The starting design is an antibody Fv directed against a Sen15 domain-containing protein from Boletales, Sen15 being a subunit of the tRNA-splicing endonuclease. All structures and binding effects here come from computation, not measurement.

Target sequence: MQNHPSYPVLSQLLAKYPATGGALFQVYNDLTLAQRWTDVEVLDLPACKRAAIKGQRPTTDTDRGPSICVVVPCSLSESISTSWLRAAFTSLDPLPSEIYVAITSEDTSTVYYKISQGIVKPPV

Starting design: VH: EVQLVESGAEVKKPGSSVKVSCKASGYSFSKSVIHWVRQAPGQGLEWMGGIILSYGLIYYAQKFQGRVTITADESTSTAYMELSSLRSEDTAVYYCARVAKGHLLMLDVWGQGTTVTVSS VL: QSALTQPASVSGSLGQSVTISCTGTSSDVGDLRHVSWYQQHPGKAPNLMIYETTRPSGVSNRFSGSKSGNTASLTISGLQAEDEADYYCSSQGRFDPIVFGGGTKLTVL

Backbone model:
């Protein structure tokens, strides 16, 4: 039985998207437990076949308030496309100027990448 | 042998731009992650940004947002970093470095560095 | 202020051991993650010595890395003259993938 405080919040979306469930679970726990985000909400992004996490990132500066951020969990083992990234942006309302992609690996590490609109895929 | 070979030294005037190239060999460039790091004379290392080629993702340090452009050309296995609106404090050695396969932040191969001097 | 604090310099005699610390000092870093250590000789590119506790191929087993809480340490045993260099730690920041420490100059006496 999972006794982790994050599991009841995530159980519906973990069941809906099992292929990305490990990444979702890792990122949710990192944001809520390690980074201590507040007002965390899990979003369904069907066009990307996964959930995302929205919340308030704690300030890192005495004169900045918390910022609202959206994080999309991915695993290092998957391939994604520029159309996938556009779908992530356009599925969010209001349309954000930036999102974070959180890339997870099997060694439980997570790295966050800030992605702005207008990302250019390198030529083949 | 995995290698990153950067373009030659440049001398630039304030207000101009510089574009540094970083040619990779000895591994599959299309799945690599490349970071750009600079070092001003007598100073420490400063991360500028990077590109995740398999995802087509480009990301920048906030300090350089709006002045730096990172691109890549898979047909030549070359990454590029362009810094615009140059100032004297941009005088530095500019490095490219790749992330080791299967890792996220292990910068295991570095270019030799490109010296950029900004003076009038 | 750097989010990762290293001593500006350390010194040791030939054959001795030294330890270089790297401490996360802001909320941007939190607990240290993906700690790496780089050696840089004058005029040369940085060279990866340690990723977490793993040594890349070709790195002497005199180099080891450890971490406790928000402090990581690089230990160099059996100091040799060639170890005299600058040493940088790095860690993942909260939303920057790489944050570097300010560097430590190692002098071998």
């Amino acid at each position: 039985m999972q006794n982790h405080p994050s599991y009841p919040v995530l159980s519906q979306l973990l069941a809906k998207y099992p292929a990305t469930g490990g990444a979702l679970f890792q990122v949710y726990n990192d944001l809520t437990l390690a980074q201590r985000w507040t007002d965390v909400e899990v979003l369904d992004l069907p066009a990307c076949k996964r959930a995302a996490i929205k919340g308030q990132r704690p300030t890192t500066d005495t004169d900045r308030g918390p910022s609202i951020c959206v994080v999309v969990p991915c695993s290092l083992s998957e391939s994604i496309s520029t159309s996938w990234l556009r779908a992530a942006f356009t599925s969010l309302d209001p349309l954000p100027s930036e999102i974070y992609v959180a890339i997870t690996s099997e060694d439980t590490s997570t790295v966050y990448y800030k992605i702005s609109q207008g990302i250019v895929k390198p030529p083949v | 042998e995995v290698q990153l070979v950067e373009s030659g030294a440049e001398v630039k005037k304030p207000g101009s731009s510089v574009k540094v190239s970083c040619k990779a060999s000895g591994y599959s460039f299309s799945k690599s992650v490349i970071h750009w790091v600079r070092q001003a004379p007598g100073q420490g290392l400063e991360w500028m940004g990077g590109i995740i080629l398999s995802y087509g993702l480009i990301y920048y340090a906030q300090k350089f947002q709006g002045r730096v452009t990172i691109t890549a050309d898979e047909s030549t296995s070359t990454a590029y970093m362009e810094l615009s609106s140059l100032r004297s404090e941009d005088t530095a050695v500019y490095y490219c470095a790749r992330v080791a396969k299967g890792h996220l932040l292990m910068l295991d191969v570095w270019g030799q560095g490109t010296t950029v001097t900004v003076s009038s | 202020q750097s989010a990762l604090t290293q001593p500006a310099s350390v010194s040791g005699s030939l054959g001795q051991s030294v330890t270089i610390s790297c401490t996360g000092t802001s909320s941007d870093v939190g607990d240290l993650r993906h700690v790496s250590w780089y050696q840089q000789h004058p005029g040369k590119a940085p060279n990866l010595m340690i990723y977490e506790t793993t040594r890349p191929s070709g790195v002497s087993n005199r180099f080891s890395g450890s971490k406790s809480g928000n402090t990581a340490s690089l230990t160099i045993s059996g100091l040799q003259a060639e170890d005299e260099a600058d040493y940088y730690c790095s860690s993942q920041g909260r939303f920057d993938p790489i944050v570097f420490g300010g560097g430590t100059k190692l002098t071998v006496l």

Numbering is sequential along each chain, and binder residues are marked VH or VL. VH Y55 lies against target C74, I80 and I103, while VH I52, L57 and Y59 together cover target Y113 and I115. VH L104 and L105 meet at target V111. VL Q92 hydrogen-bonds to the backbone of target T110 and Y112, VL R33 forms a salt bridge with target D30, and VL F95 sits among target W37, R57, Y100 and Y112.

## Trial 1

What would you expect VL D31R/G93A to do to binding? Probably weaken it, so the starting design remains the working design.

Neither original residue has a steady target contact, and the variant cannot be placed reliably, so contacts offer no explanation. The charge reversal or the loss of a flexible glycine might disturb the loops.

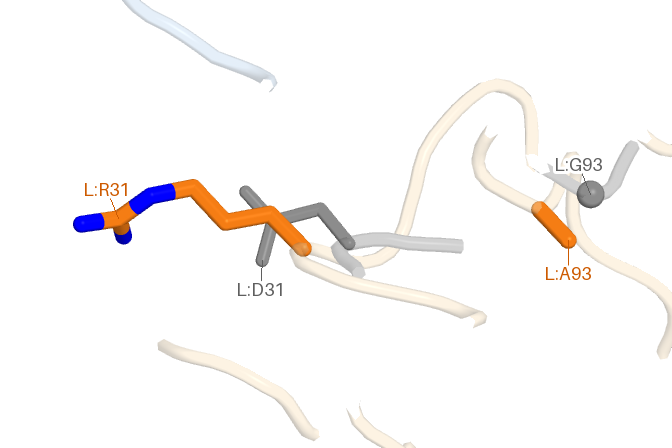
VL D31R/G93A, with old side chains gray and new ones orange; target residues, blue in other close-ups, are too distant to draw. Only one of the repeated predictions is pictured each time, with dashes for its possible hydrogen bonds; the text follows the consensus of the predictions, so the two can differ.

## Trial 2

Does VH Y59W weaken binding? No, predicted binding looks unaffected, and the tyrosine stays.

Tyrosine rests on target Y113, whereas tryptophan leans on target V111 and hydrogen-bonds to the backbone of target Y112. This strand seems to accept either aromatic ring.

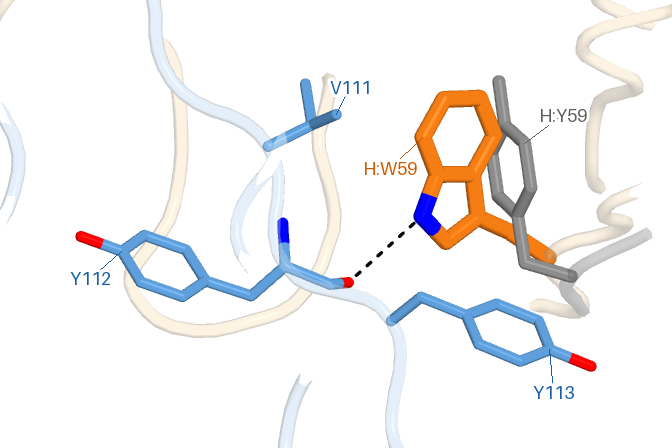
VH Y59W beside target V111, Y112 and Y113, with the old binder laid onto the new pose.

## Trial 3

What's VL Q92L likely to do to binding? Likely diminish it greatly, so it is dropped.

Glutamine touches target V111 and hydrogen-bonds to the backbone on either side. With leucine, no dependable pose emerges. A branched, nonpolar side chain may fit poorly against those polar backbone groups.

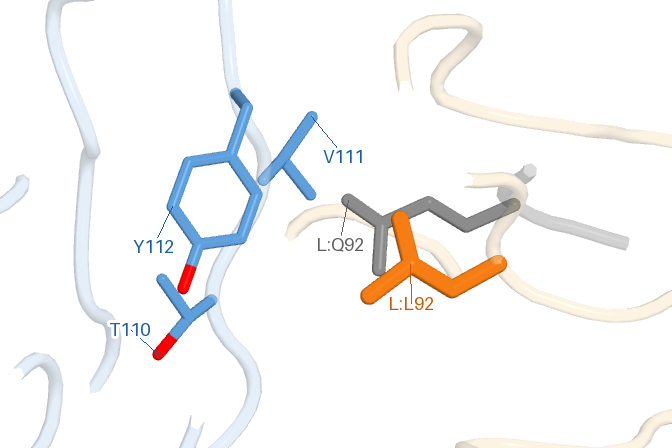
VL Q92L beside target T110, V111 and Y112.

## Trial 4

Is binding impaired by VH I58M/L104W? Yes, it is predicted to be severely impaired, and both are discarded.

VH I58 has no steady contact, but VH L104 nestles among target L76, I103, S105, S109 and V111. The variant's position is uncertain. Tryptophan is plausibly too bulky for that niche, though its effect is not isolated.

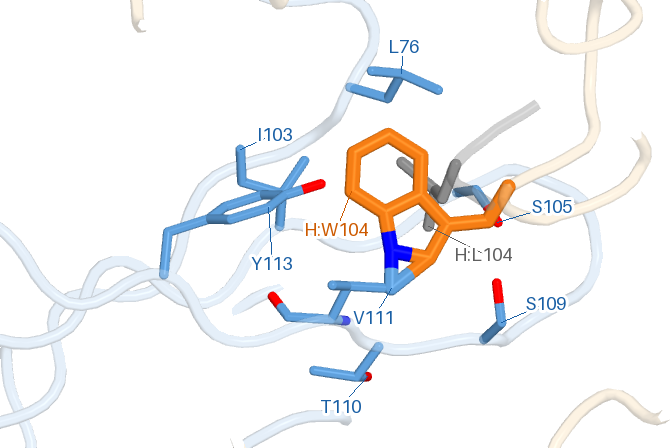
VH L104W among target residues including L76, I103, S105 and V111.

## Trial 5

How would you characterise the outcome of VL H34K? Predicted binding improves, and this becomes the working design.

Histidine only rests against target S109. Lysine keeps that contact and adds hydrogen bonds to target T108 and the backbone of target D107. Its long, positively charged side chain seems well suited to this acidic turn. Elsewhere, VH S54 gains a hydrogen bond with target S79, and VL F95 trades target Y112 for D63.

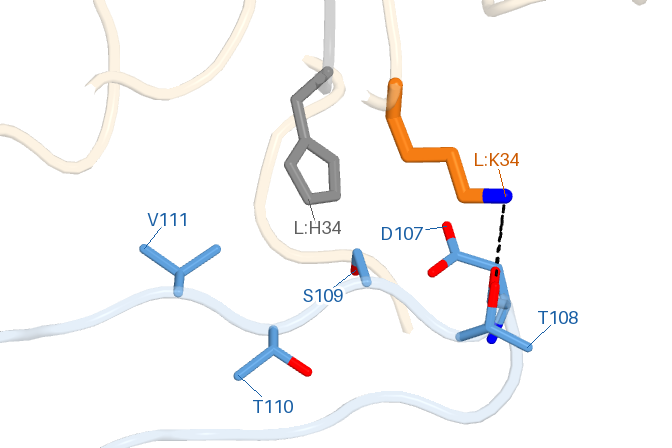
VL H34K beside target D107 through V111.

## Trial 6

What do you expect VL R33T/R94I to do to binding strength? Probably reduce it sharply, so both arginines stay.

VL R33 pairs with target D30, while VL R94 only grazes target Q35 and P58. The variant has no reliable pose. Losing the salt bridge and two positive charges could be responsible, but the substitutions cannot be separated.

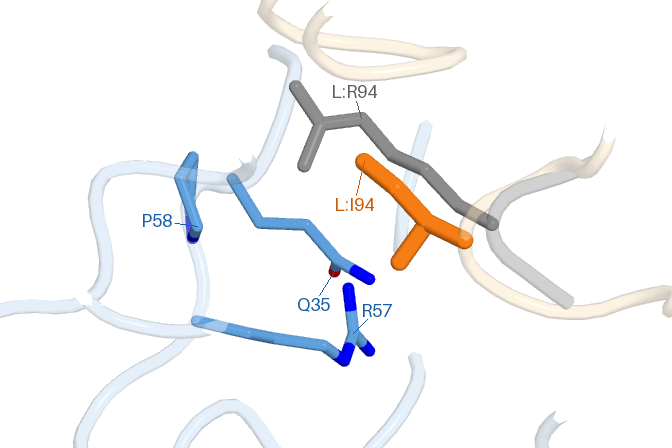
VL R94I near target Q35, R57 and P58.

## Trial 7

Does VH Y55L/VL Q92S weaken binding? No, modelled binding is about the same, and neither is kept.

Leucine retains the tyrosine's contacts with target C74, E78, I80 and I103, but loses target L76 and a hydrogen bond to the backbone of target S75. Serine gives up glutamine's bond to the target T110 backbone and merely brushes the strand. That bond appears dispensable here, suggesting that VL Q92L suffers from leucine's shape or nonpolar character.

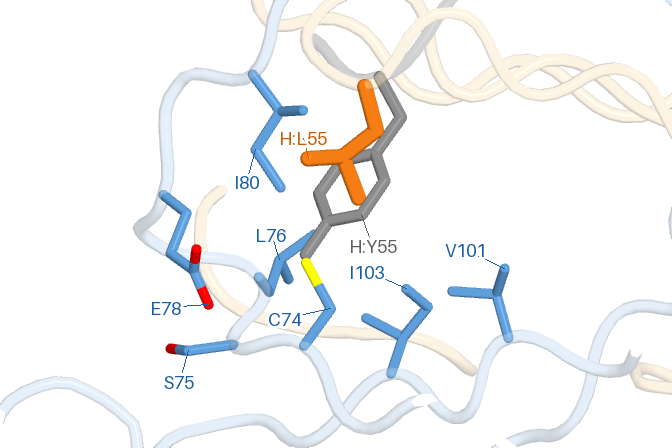
VH Y55L with target residues including C74, S75, I80 and I103.

## Trial 8

What's VH I58V/VL S27N likely to do to binding? Likely very little, and the working design stands.

VH position 58 stays marginal, skimming target Y113 instead of V120. Asparagine at VL position 27 touches target T60, as serine does. Conservative substitutions at the rim seem tolerated, although several other contacts rearrange.

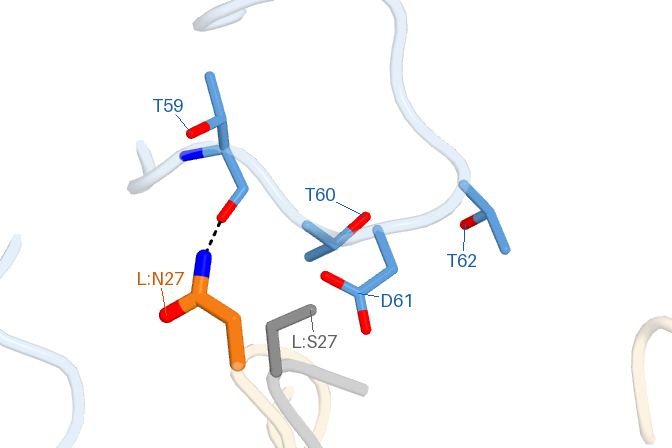
VL S27N beside target T59 through T62.

## Trial 9

Is binding impaired by VL D31R/K34H? Yes, the predicted loss is large, and the pair is rejected.

In the working design, VL D31 forms a salt bridge with target R36. Arginine cannot, and contacts target A34 instead. The restored histidine keeps target S109 and bonds to the target T110 backbone, but loses lysine's bonds to target D107 and T108. Both losses may matter, consistent with trials 1 and 5.

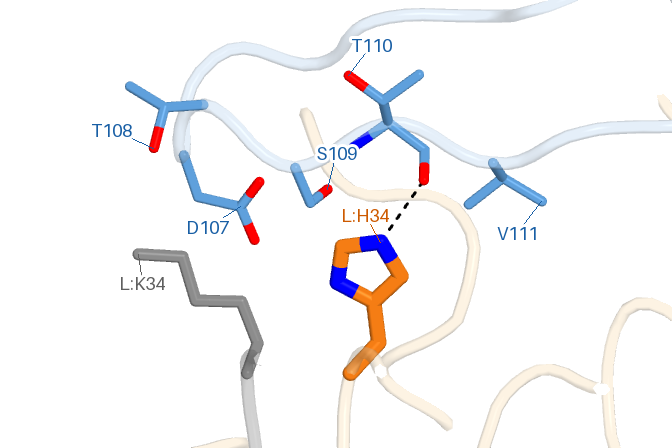
VL K34H beside target D107 through V111.

## Trial 10

How would you describe the effect of VH D108A? Computed binding is impaired, and the working design is unchanged.

Neither side chain steadily touches the target, yet the pose shifts. VH I52 leaves target Y113 and VH L57 leaves target I115, while VH Y55 and Y59 gain contacts. The effect is presumably indirect, perhaps through the base of CDR-H3.

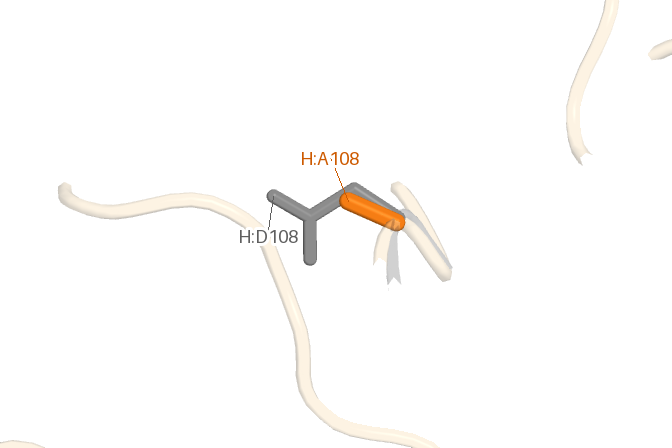
VH D108A, with the old binder laid onto the new pose and no target residue near enough to draw.

## Trial 11

What would you expect from VH I51D/VL S27Q? Probably weaker binding, so neither is adopted.

VL position 27 swaps contact with target T60 for a hydrogen bond to target T62. VH position 51 has no steady contact either way, but a charge at this usually buried site could unsettle CDR-H2. That would fit VH Y55 losing target C74, though either substitution could be responsible.

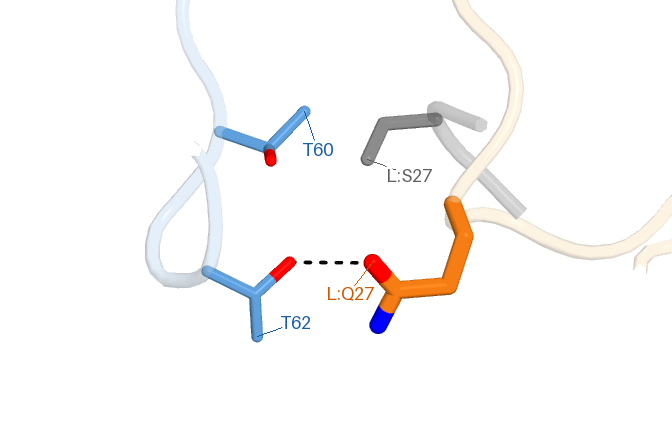
VL S27Q beside target T60 and T62.

## Trial 12

Does VL L32F/I98P weaken binding? No, it is predicted to strengthen it, and both join the working design.

Neither position has a steady target contact before or after. The pose shifts, giving VH S54 a backbone-to-backbone hydrogen bond with target I80 and bringing VH Y55 onto target V101 and off L76. VH L105 loses target V111. The larger ring or the rigid proline may reshape the VL loops and reseat the Fv.

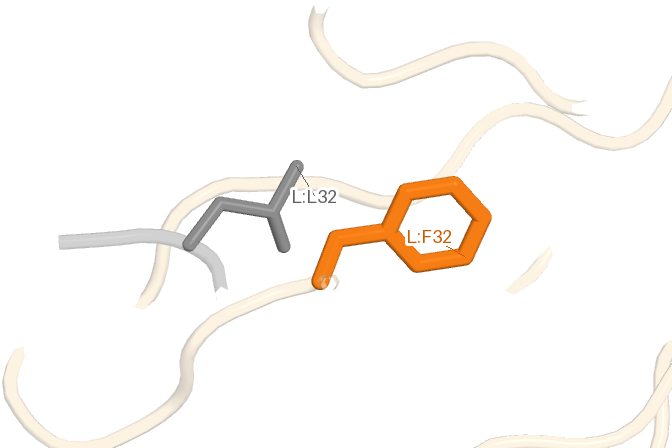
VL L32F, with no target residue close enough to draw.

## Trial 13

What's VH V99A/D108A likely to do to binding? Likely enhance it, and both are carried forward.

Neither position steadily contacts the target, and VH L104 loses target S105, so contacts do not explain the gain. VH D108A alone is unfavorable in trial 10. Here, VH V99A or the newly adopted VL substitutions may change how the base of CDR-H3 accommodates it.

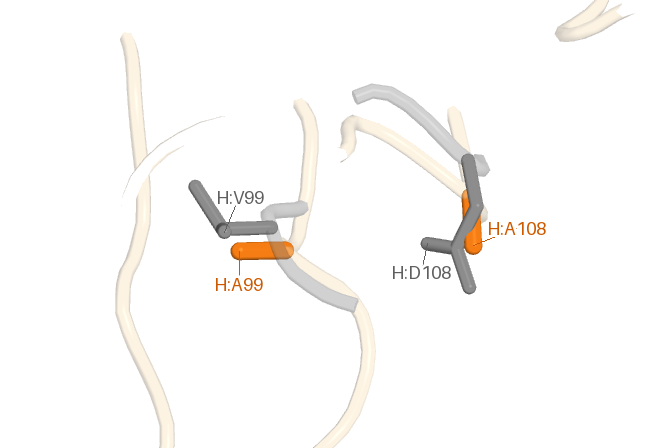
VH V99A/D108A, with no target residue close enough to draw.

## Trial 14

Is binding impaired by VH H103Y/VL Y51L? No, it is predicted to be preserved, and the working design stays as it is.

Either ring at VH position 103 lies against target D107. Leucine at VL position 51 loses both the packing and the hydrogen bond with that aspartate, so these seem dispensable, unless the new VH tyrosine compensates.

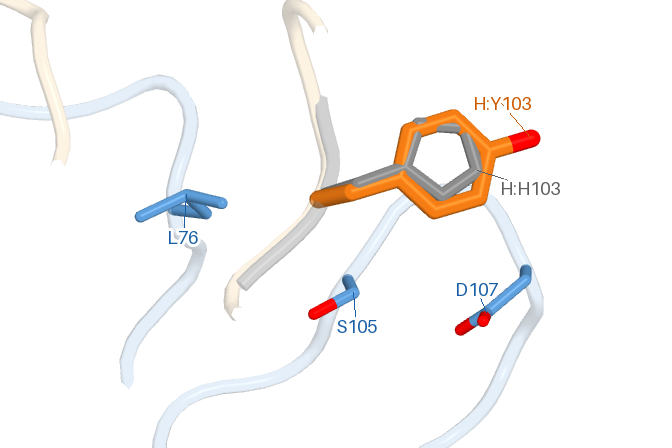
VH H103Y near target L76, S105 and D107.

## Trial 15

How would you characterise VH S54I/VL D96R? Expected binding is essentially unchanged, and neither is retained.

VH S54 touches target S79 and hydrogen-bonds to the backbone of target E78 and I80. Isoleucine rests on target L76 instead, so nonpolar contact may offset the lost bonds. VL position 96 has no steady contact with either charge.

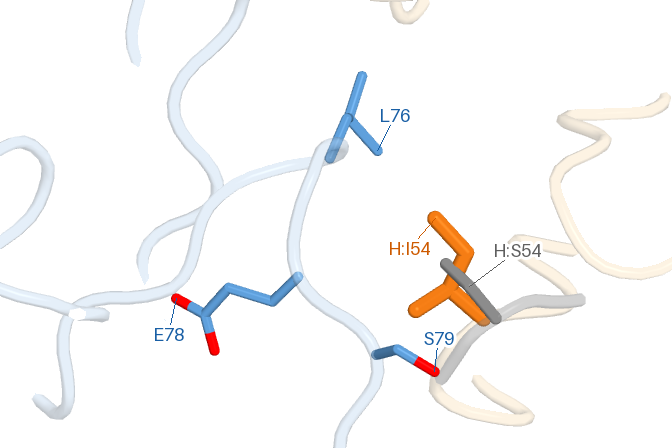
VH S54I beside target L76, E78 and S79.

## The resulting design

The best design comes from trial 13 and carries VH V99A/D108A and VL L32F/H34K/I98P. It is predicted to bind far better than the starting design, with a confidently modelled interface.

Final design: VH: EVQLVESGAEVKKPGSSVKVSCKASGYSFSKSVIHWVRQAPGQGLEWMGGIILSYGLIYYAQKFQGRVTITADESTSTAYMELSSLRSEDTAVYYCARAAKGHLLMLAVWGQGTTVTVSS VL: QSALTQPASVSGSLGQSVTISCTGTSSDVGDFRKVSWYQQHPGKAPNLMIYETTRPSGVSNRFSGSKSGNTASLTISGLQAEDEADYYCSSQGRFDPPVFGGGTKLTVL

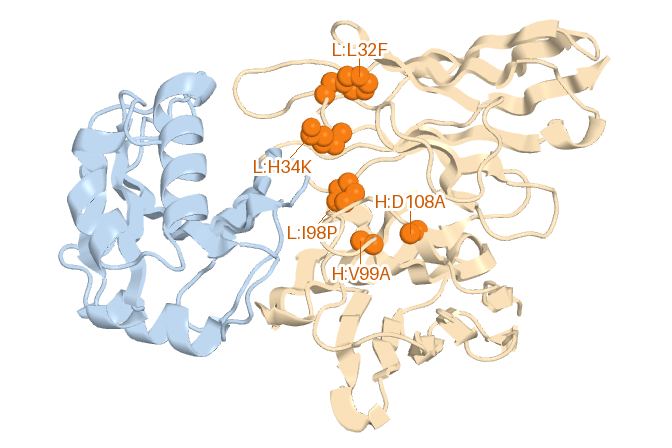
The whole final complex, with the target pale blue, the binder pale orange and side chains that differ from the start as orange spheres.

## What this target wants

The predictions favor nonpolar cover over the target's strands. VH Y55 lies on target C74, I80, V101 and I103, VH I52, L57 and Y59 on target Y113, and VH L104 on target L76 and V111. VL F95 supplies a ring against target Y100 and Y112. Leucine at VH position 55 and tryptophan at VH position 59 appear tolerated.

Near the target's acidic residues, they favor long, positive side chains. VL K34, beside target D107, is the only gain traced to a single substitution, and VL R94 pairs with target D30 in the final pose. They also favor two pairs without direct contacts: VL F32 with P98 and, on that background, VH A99 with A108.

The predictions disfavor leucine at VL position 92, and VH D108A without the other later substitutions. On the less certain evidence of paired substitutions, they also argue against tryptophan at VH position 104, aspartate at VH position 51, arginine at VL position 31, and removing both VL R33 and R94.